Side chains at the interface of a minibinder and a response regulatory domain

A methionine on a loop, with an arginine beside it, marks the binding site on this target, a response regulatory domain-containing protein from Alphaproteobacteria. Nearby lie a strand and a helix bearing another methionine and several acidic residues. Every structure and outcome here was computed, and none rests on a binding measurement.

Target sequence: MTDAPSHQGLRIFAVEDESLVAMQLEDILDDLGCVVAGFAMRIDRAQDMLDAKPAIDAAILDMNIAGTKVYPVAERLRGMGIPIVFATGYGLDGIDPEWRVYPVLQKPYTTEQIARALSQTLVLTNK

Starting binder, 65 residues: SLARDFAYLIQGAQELTDVMFTEPDPDKGRREALAIYDKYYALIEDAVMREKLTEFLRIVLPNIQ

Co-folded model of the target and the binder:
Amino acid sequence: MTDAPSHQGLRIFAVEDESLVAMQLEDILDDLGCVVAGFAMRIDRAQDMLDAKPAIDAAILDMNIAGTKVYPVAERLRGMGIPIVFATGYGLDGIDPEWRVYPVLQKPYTTEQIARALSQTLVLTNK
Amino acid sequence: SLARDFAYLIQGAQELTDVMFTEPDPDKGRREALAIYDKYYALIEDAVMREKLTEFLRIVLPNIQ
């Protein structure tokens, strides 16, 4: 078993509106050695953060942010060529078909699940 | 106790999050967030849980417009 995180230095953009999940995700990213490029808890703040053109290696997006689907942010990230992982508190039924090519995690997730999903989306997106 | 401190951490984090969604004035929202932070920091005794509240404040503040 390797002692080093497999994702050391990856710059992650995260969007998550639930406080407990946000705290857990921040801890997971820290444990993996990732760098948080931005952590939005609202769609409008995510868009403003992306306007600053941060360097992003991958994004982790909760499917629902304050009752709104995260698709406008996802569309922007996809247009920038940024690999995406989605997370949902419900089943996969509410994910539009064009987005099902990306890894989707059901909450609650673990450090290992996030690490695997990040590796998967980096490969799928030709990182 | 640690259970009581964890309950304060969760409640404080929820109140901080609520500011982002309920206060349209960003200057007032930031002042409210800092007041909530000070309240729960004082209630929490455990140093690790205080640190987690502080880290969460750092997430919340950029999300207040």

On binder helix 1, Ile10 and Ala13 faced target Leu20 and Met23, while binder Met20 and Phe21 lay by the target loop holding Met41 and Arg42. Binder helix 3 stretched from target Asp27 past Met41 to Arg45. Each round changed the binder and was compared with the parent, the best design up to then.

Round 1 made p.Ile59Tyr in helix 3, where isoleucine rested against target Glu26, Phe39 and Met41. Predicted affinity fell sharply, and the parent was retained. No reliable bound arrangement emerged, possibly because the space was too tight for an aromatic ring.

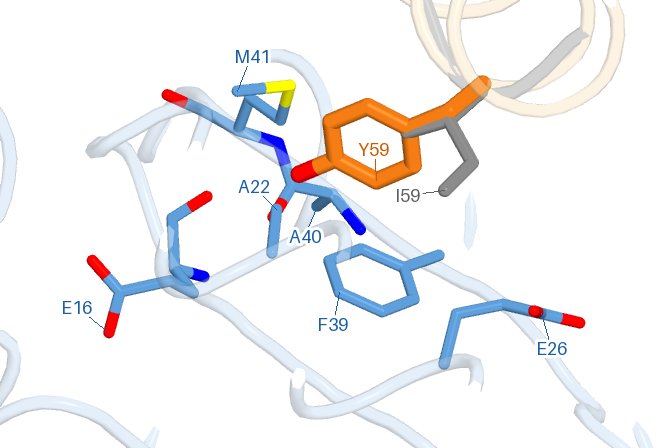
The p.Ile59Tyr variant laid onto the parent's pose near target Glu26, Phe39 and Met41, with the old side chain gray, the new one orange and target residues blue. In every panel, a dashed line is a polar contact in that particular model; the text counts only contacts that most of the models share.

Round 2 made p.Glu55Arg in helix 3, where glutamate sat close to target Glu26 and Asp27. Predicted affinity increased, and this variant became the parent. The arginine formed salt bridges with target Glu26 and Asp30, probably turning repulsion between like charges into attraction.

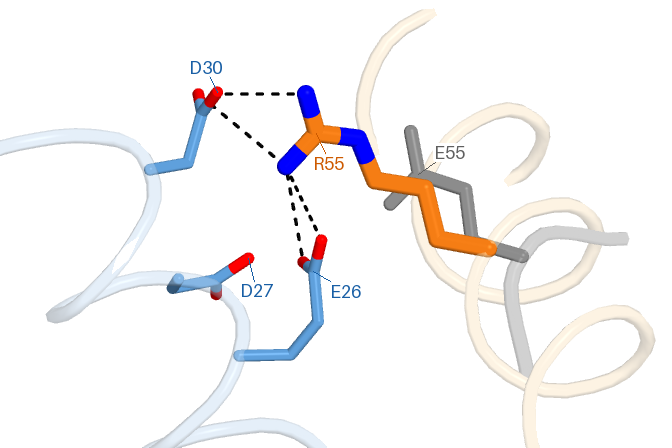
The p.Glu55Arg change beside target Glu26, Asp27 and Asp30.

Round 3 combined p.Ile10Leu in helix 1 with p.Lys52Arg in helix 3. The isoleucine had touched target Leu20, and the lysine had paired with target Asp27. The variant was a poorer predicted binder and was dropped. Arginine kept the salt bridge, while leucine only grazed target Leu20 and Met23. Looser packing may have been responsible, but neither change was tested alone.

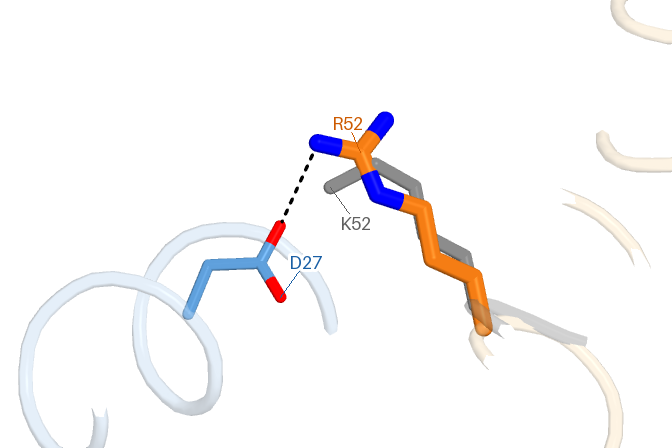
The p.Lys52Arg change beside target Asp27.

Round 4 joined p.Lys52Asp, at the salt bridge to target Asp27, with p.Ile59Phe, at the contact with target Glu26, Phe39 and Met41. Predicted affinity was far lower, and neither change was kept. The binder could not be placed reliably. Charge repulsion, a crowded ring or both could account for that.

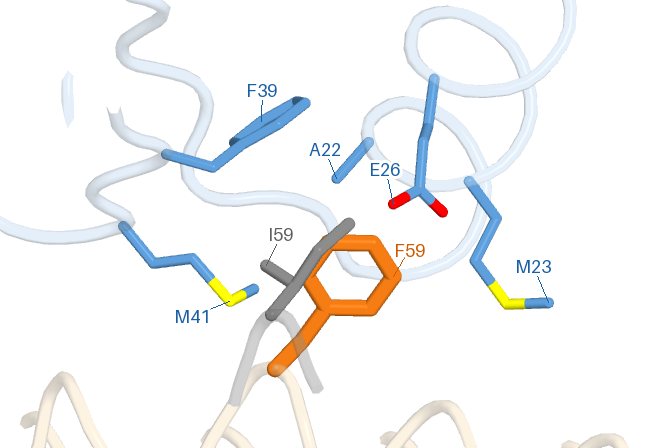
The p.Ile59Phe change among target Glu26, Phe39 and Met41.

In round 5, p.Phe56Asn replaced a helix 3 ring that lay against target Ser19, Met23 and Met41. It was predicted to be very harmful and was discarded. No dependable complex was modelled; a small polar amide presumably could not cover the two greasy methionines.

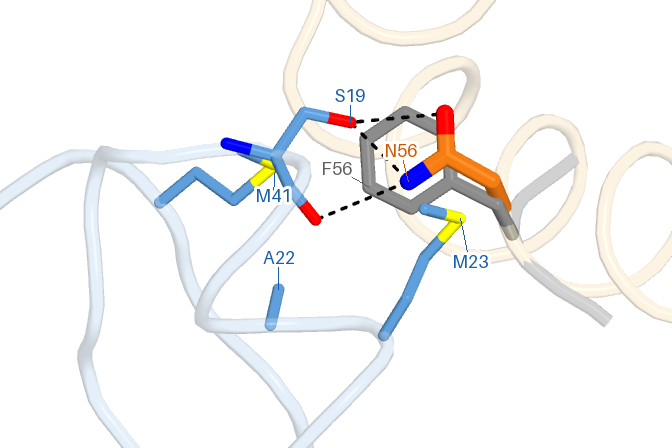
The p.Phe56Asn change near target Ser19, Met23 and Met41.

Round 6 tried p.Ala13Phe in helix 1, where the alanine's methyl group met target Met23. Predicted affinity decreased, so alanine stayed. The ring reached target Ser19, Leu20 and Met23, but binder Arg55 lost its bridge to target Asp30 and touched Met23 instead. Added bulk may have disturbed the neighboring fit.

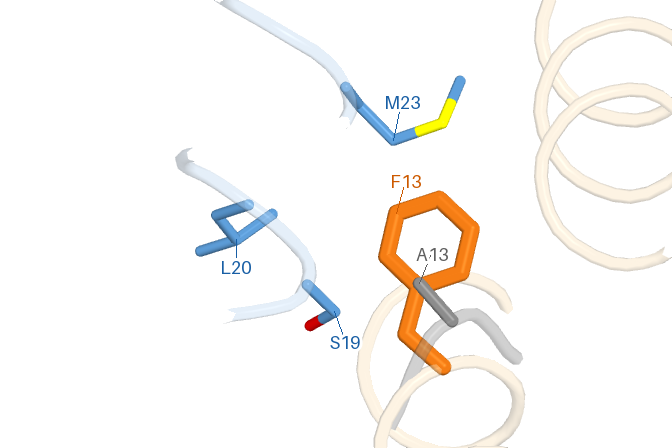
The p.Ala13Phe change near target Ser19, Leu20 and Met23.

Round 7 paired p.Arg55His with p.Gln65Glu. The arginine had bridged to target Glu26 and Asp30, and the glutamine at the binder's tail had brushed target Arg42 and Arg45. This much poorer predicted binder was set aside. Histidine merely touched target Glu26, glutamate paired with target Arg45, and binder Met20 and Phe21 lost packing against target Arg42 and Ala66, respectively. The new salt bridge apparently could not offset the losses.

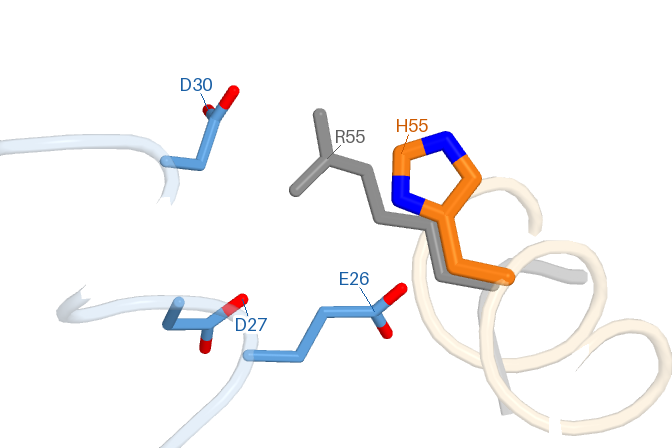
The p.Arg55His change beside target Glu26, Asp27 and Asp30.

Round 8 brought p.Phe21Met and p.Gln65Thr. The phenylalanine had leaned on target Arg42 and Ala66, while the glutamine had scarcely reached target Arg42 and Arg45. Predicted affinity was higher, and both changes entered the parent. Methionine contacted target Asp17 and Arg42, and threonine settled against target Arg45, although binder Met20 lost its packing with target Arg42. Either new side chain may have fitted better.

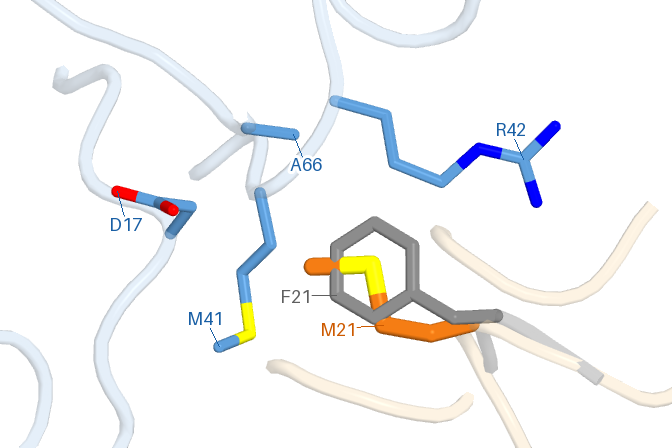
The p.Phe21Met change among target Asp17, Met41, Arg42 and Ala66.

Round 9 made p.Arg55Tyr and p.Phe56Ile, replacing the partner of target Glu26 and Asp30 and the ring over target Ser19, Met23 and Met41. Predicted affinity dropped steeply, and the parent stood. With no trustworthy complex to inspect, lost charge pairing and reduced hydrophobic cover were both plausible causes.

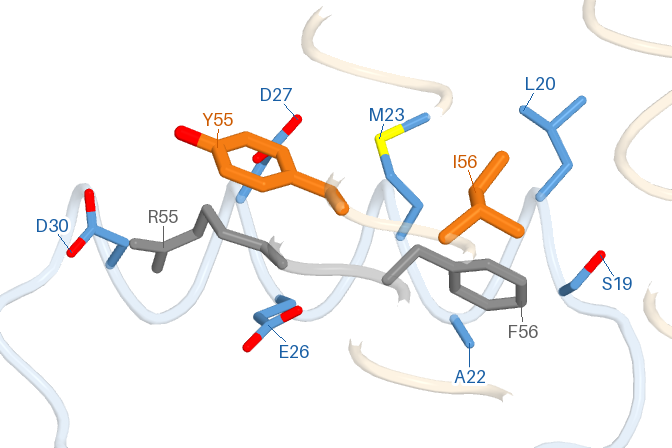
The p.Arg55Tyr and p.Phe56Ile changes near target Ser19, Met23, Glu26 and Asp30.

Round 10 introduced p.Ala13Ile at the contact with target Met23. The change was predicted to be very harmful and was not kept. Isoleucine touched target Leu20 and Met23, and binder Thr17 gained a hydrogen bond to target Ser19, but binder Leu9 left target Met23. The branched side chain probably needed more room than it had.

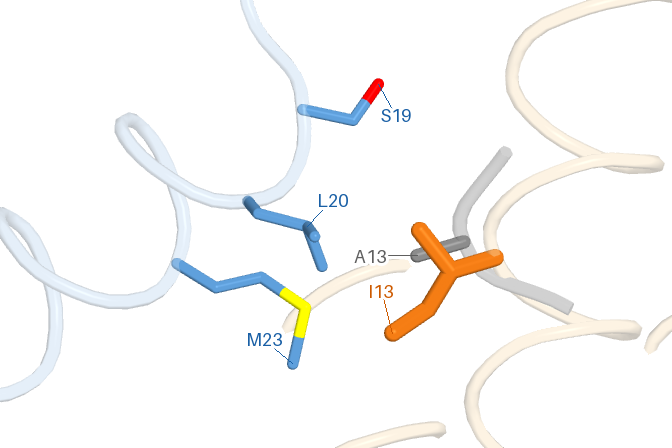
The p.Ala13Ile change near target Ser19, Leu20 and Met23.

Round 11 tested p.Ile10Glu, where this parent's isoleucine only skimmed target Leu20 and Met23. Predicted affinity was about the same, and the parent remained. Glutamate lay against target Leu20, suggesting an edge position where a charge could stay in water.

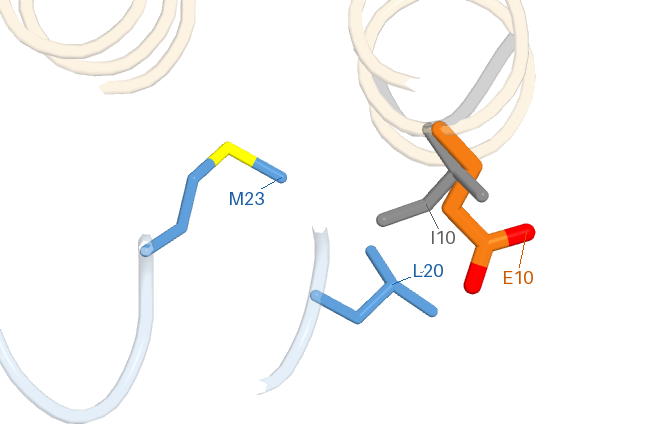
The p.Ile10Glu change beside target Leu20 and Met23.

Round 12 made p.Met20Val in helix 1, where methionine touched target Met41 and made a backbone hydrogen bond to target Arg42. The result was a better predicted binder and the new parent. Valine kept that bond and packed against both residues, while binder Thr17 and Met21 gained contact with target Met41. The shorter side chain likely let the helix settle closer to the loop.

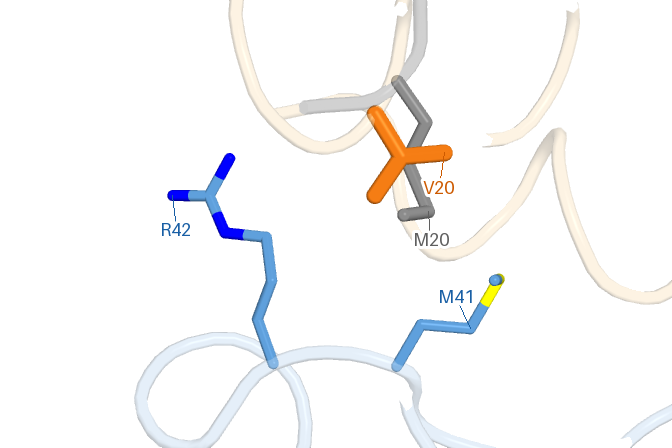
The p.Met20Val change beside target Met41 and Arg42.

Round 13 combined p.Ile10Val and p.Ala13Leu, at contacts with target Leu20 and Met23, respectively. Predicted affinity was lower, and both were dropped. Valine hardly reached target Leu20. Leucine still met target Met23, which gained binder Lys52 as a neighbor but lost binder Phe56. Crowding was a possible cause, though the changes were not separated.

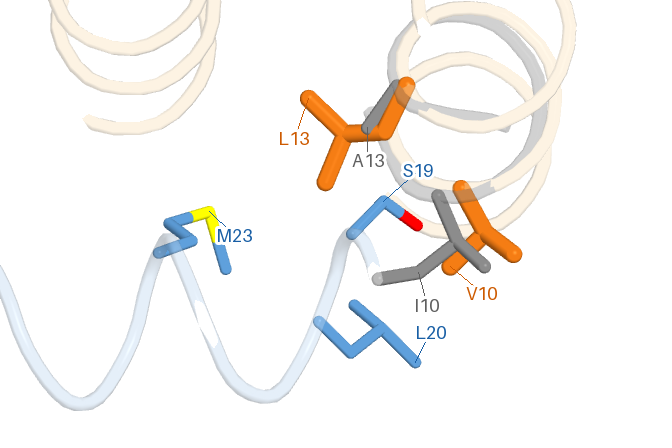
The p.Ile10Val and p.Ala13Leu changes near target Ser19, Leu20 and Met23.

In round 14, p.Ala13Lys replaced the methyl group facing target Met23. Predicted affinity decreased greatly, leaving the parent in place. Lysine kept that contact, and binder Thr17 and Phe56 reached target Ser19 and Ala22, respectively, but binder Ile59 lost target Met41. A larger residue again seemed to shift the interface.

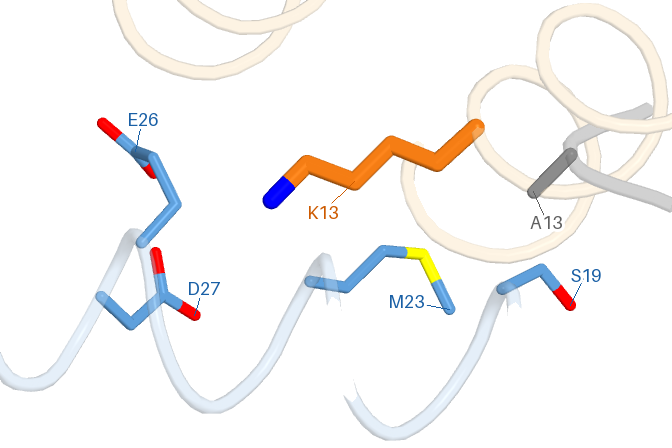
The p.Ala13Lys change near target Ser19, Met23, Glu26 and Asp27.

Round 15 made p.Asn63Phe and p.Thr65Asp. The asparagine, in helix 3, had hydrogen-bonded to the backbone of target Phe39 and Met41 and touched target Ala40, Met41 and Arg45; the threonine had also touched that arginine. The pair was predicted to be very harmful and was rejected. Neither new residue held a lasting contact, and binder Val20 lost its packing on the target loop. Phenylalanine's side chain cannot make those hydrogen bonds, which probably contributed.

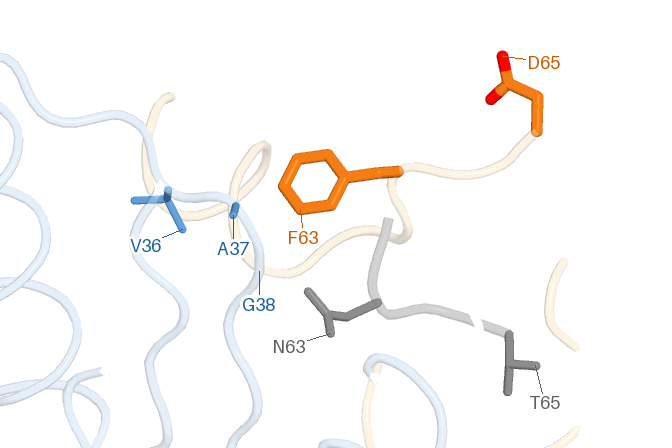
The p.Asn63Phe and p.Thr65Asp changes near target Val36, Ala37 and Gly38, with the old binder laid onto the new pose.

Round 16 tried p.Met21Ile, where methionine met target Asp17, Met41 and Arg42. Predicted affinity decreased, so methionine stayed. Isoleucine made no consistent target contact, presumably because it lacked the reach of the longer, flexible chain.

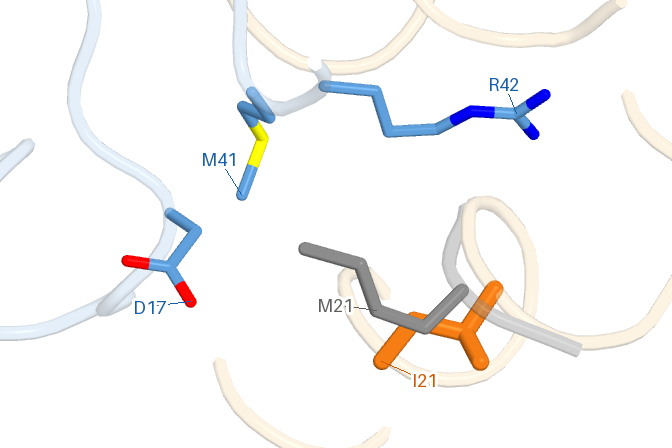
The p.Met21Ile change near target Asp17, Met41 and Arg42.

Round 17 tested p.Phe56Ile alone, at the contact with target Ser19, Met23 and Met41. The variant was a poorer predicted binder and was not carried forward. Isoleucine touched target Leu20 and Met23 but missed Met41. Binder Ala13 and Thr17 gained hydrogen bonds to target Ser19, while binder Ala13, Lys52 and Ile59 lost target Met23, Asp27 and Glu26, respectively. The smaller residue seemed unable to span both methionines.

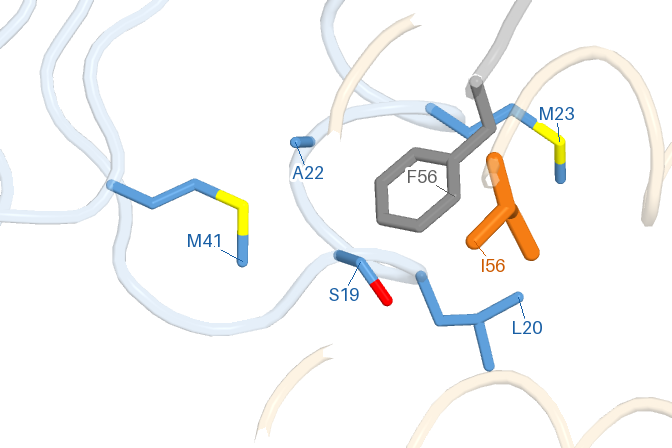
The p.Phe56Ile change among target Ser19, Leu20, Met23 and Met41.

Round 18 joined p.Ala13Ile, facing target Met23, with p.Val60Met in helix 3, where valine just brushed target Met41. Predicted affinity was far lower, and the parent was kept. Isoleucine still touched target Met23, methionine found no stable partner, and binder Thr17 and Val20 lost packing on the target loop. Since p.Ala13Ile alone had fared similarly on an earlier parent, it was the likelier cause.

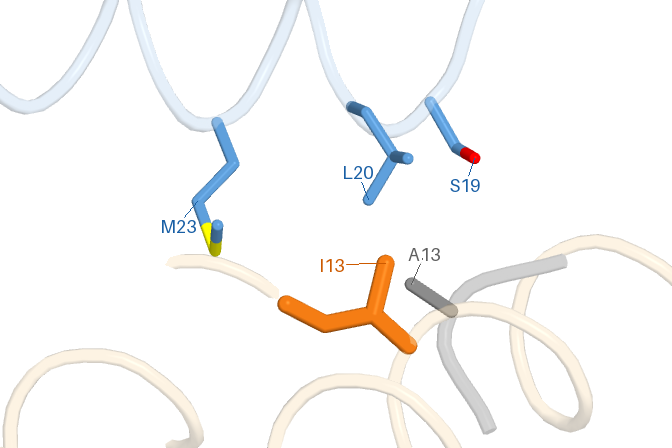
The p.Ala13Ile change beside target Ser19, Leu20 and Met23.

The best design overall came from round 12 and carried p.Met20Val, p.Phe21Met, p.Glu55Arg and p.Gln65Thr. Its predicted affinity was far higher than that of the start, and its interface was modelled with confidence.

Final sequence: SLARDFAYLIQGAQELTDVVMTEPDPDKGRREALAIYDKYYALIEDAVMREKLTRFLRIVLPNIT

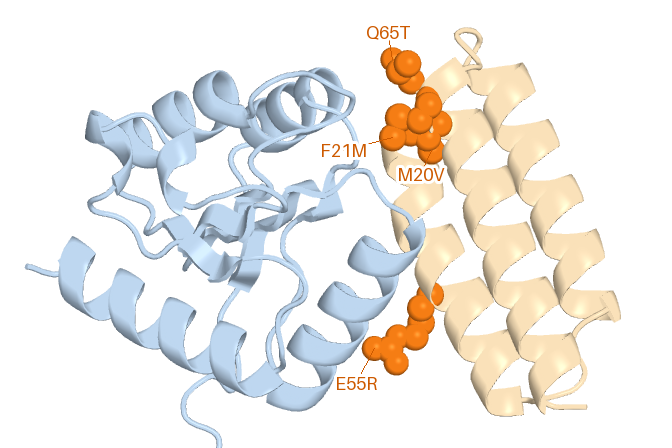
The whole final complex, with the target pale blue, the binder pale orange and side chains that differ from the start as orange spheres.

The predictions favored a snug hydrophobic cover over target Met23 and Met41: a tiny Ala13, an aromatic Phe56 and an aliphatic Ile59 on the binder, with compact Val20 and flexible Met21 against the target loop. They also favored positive binder residues, Lys52 and Arg55, opposite the target's acidic helix, and binder Asn63 bonding to the target backbone, although positions 52 and 63 changed only alongside others. Binder Thr65 met target Arg45, with its own contribution unresolved, and position 10 tolerated glutamate. The predictions argued against enlarging binder position 13, shrinking 56, putting a ring at 59 or facing the acidic helix with a negative charge.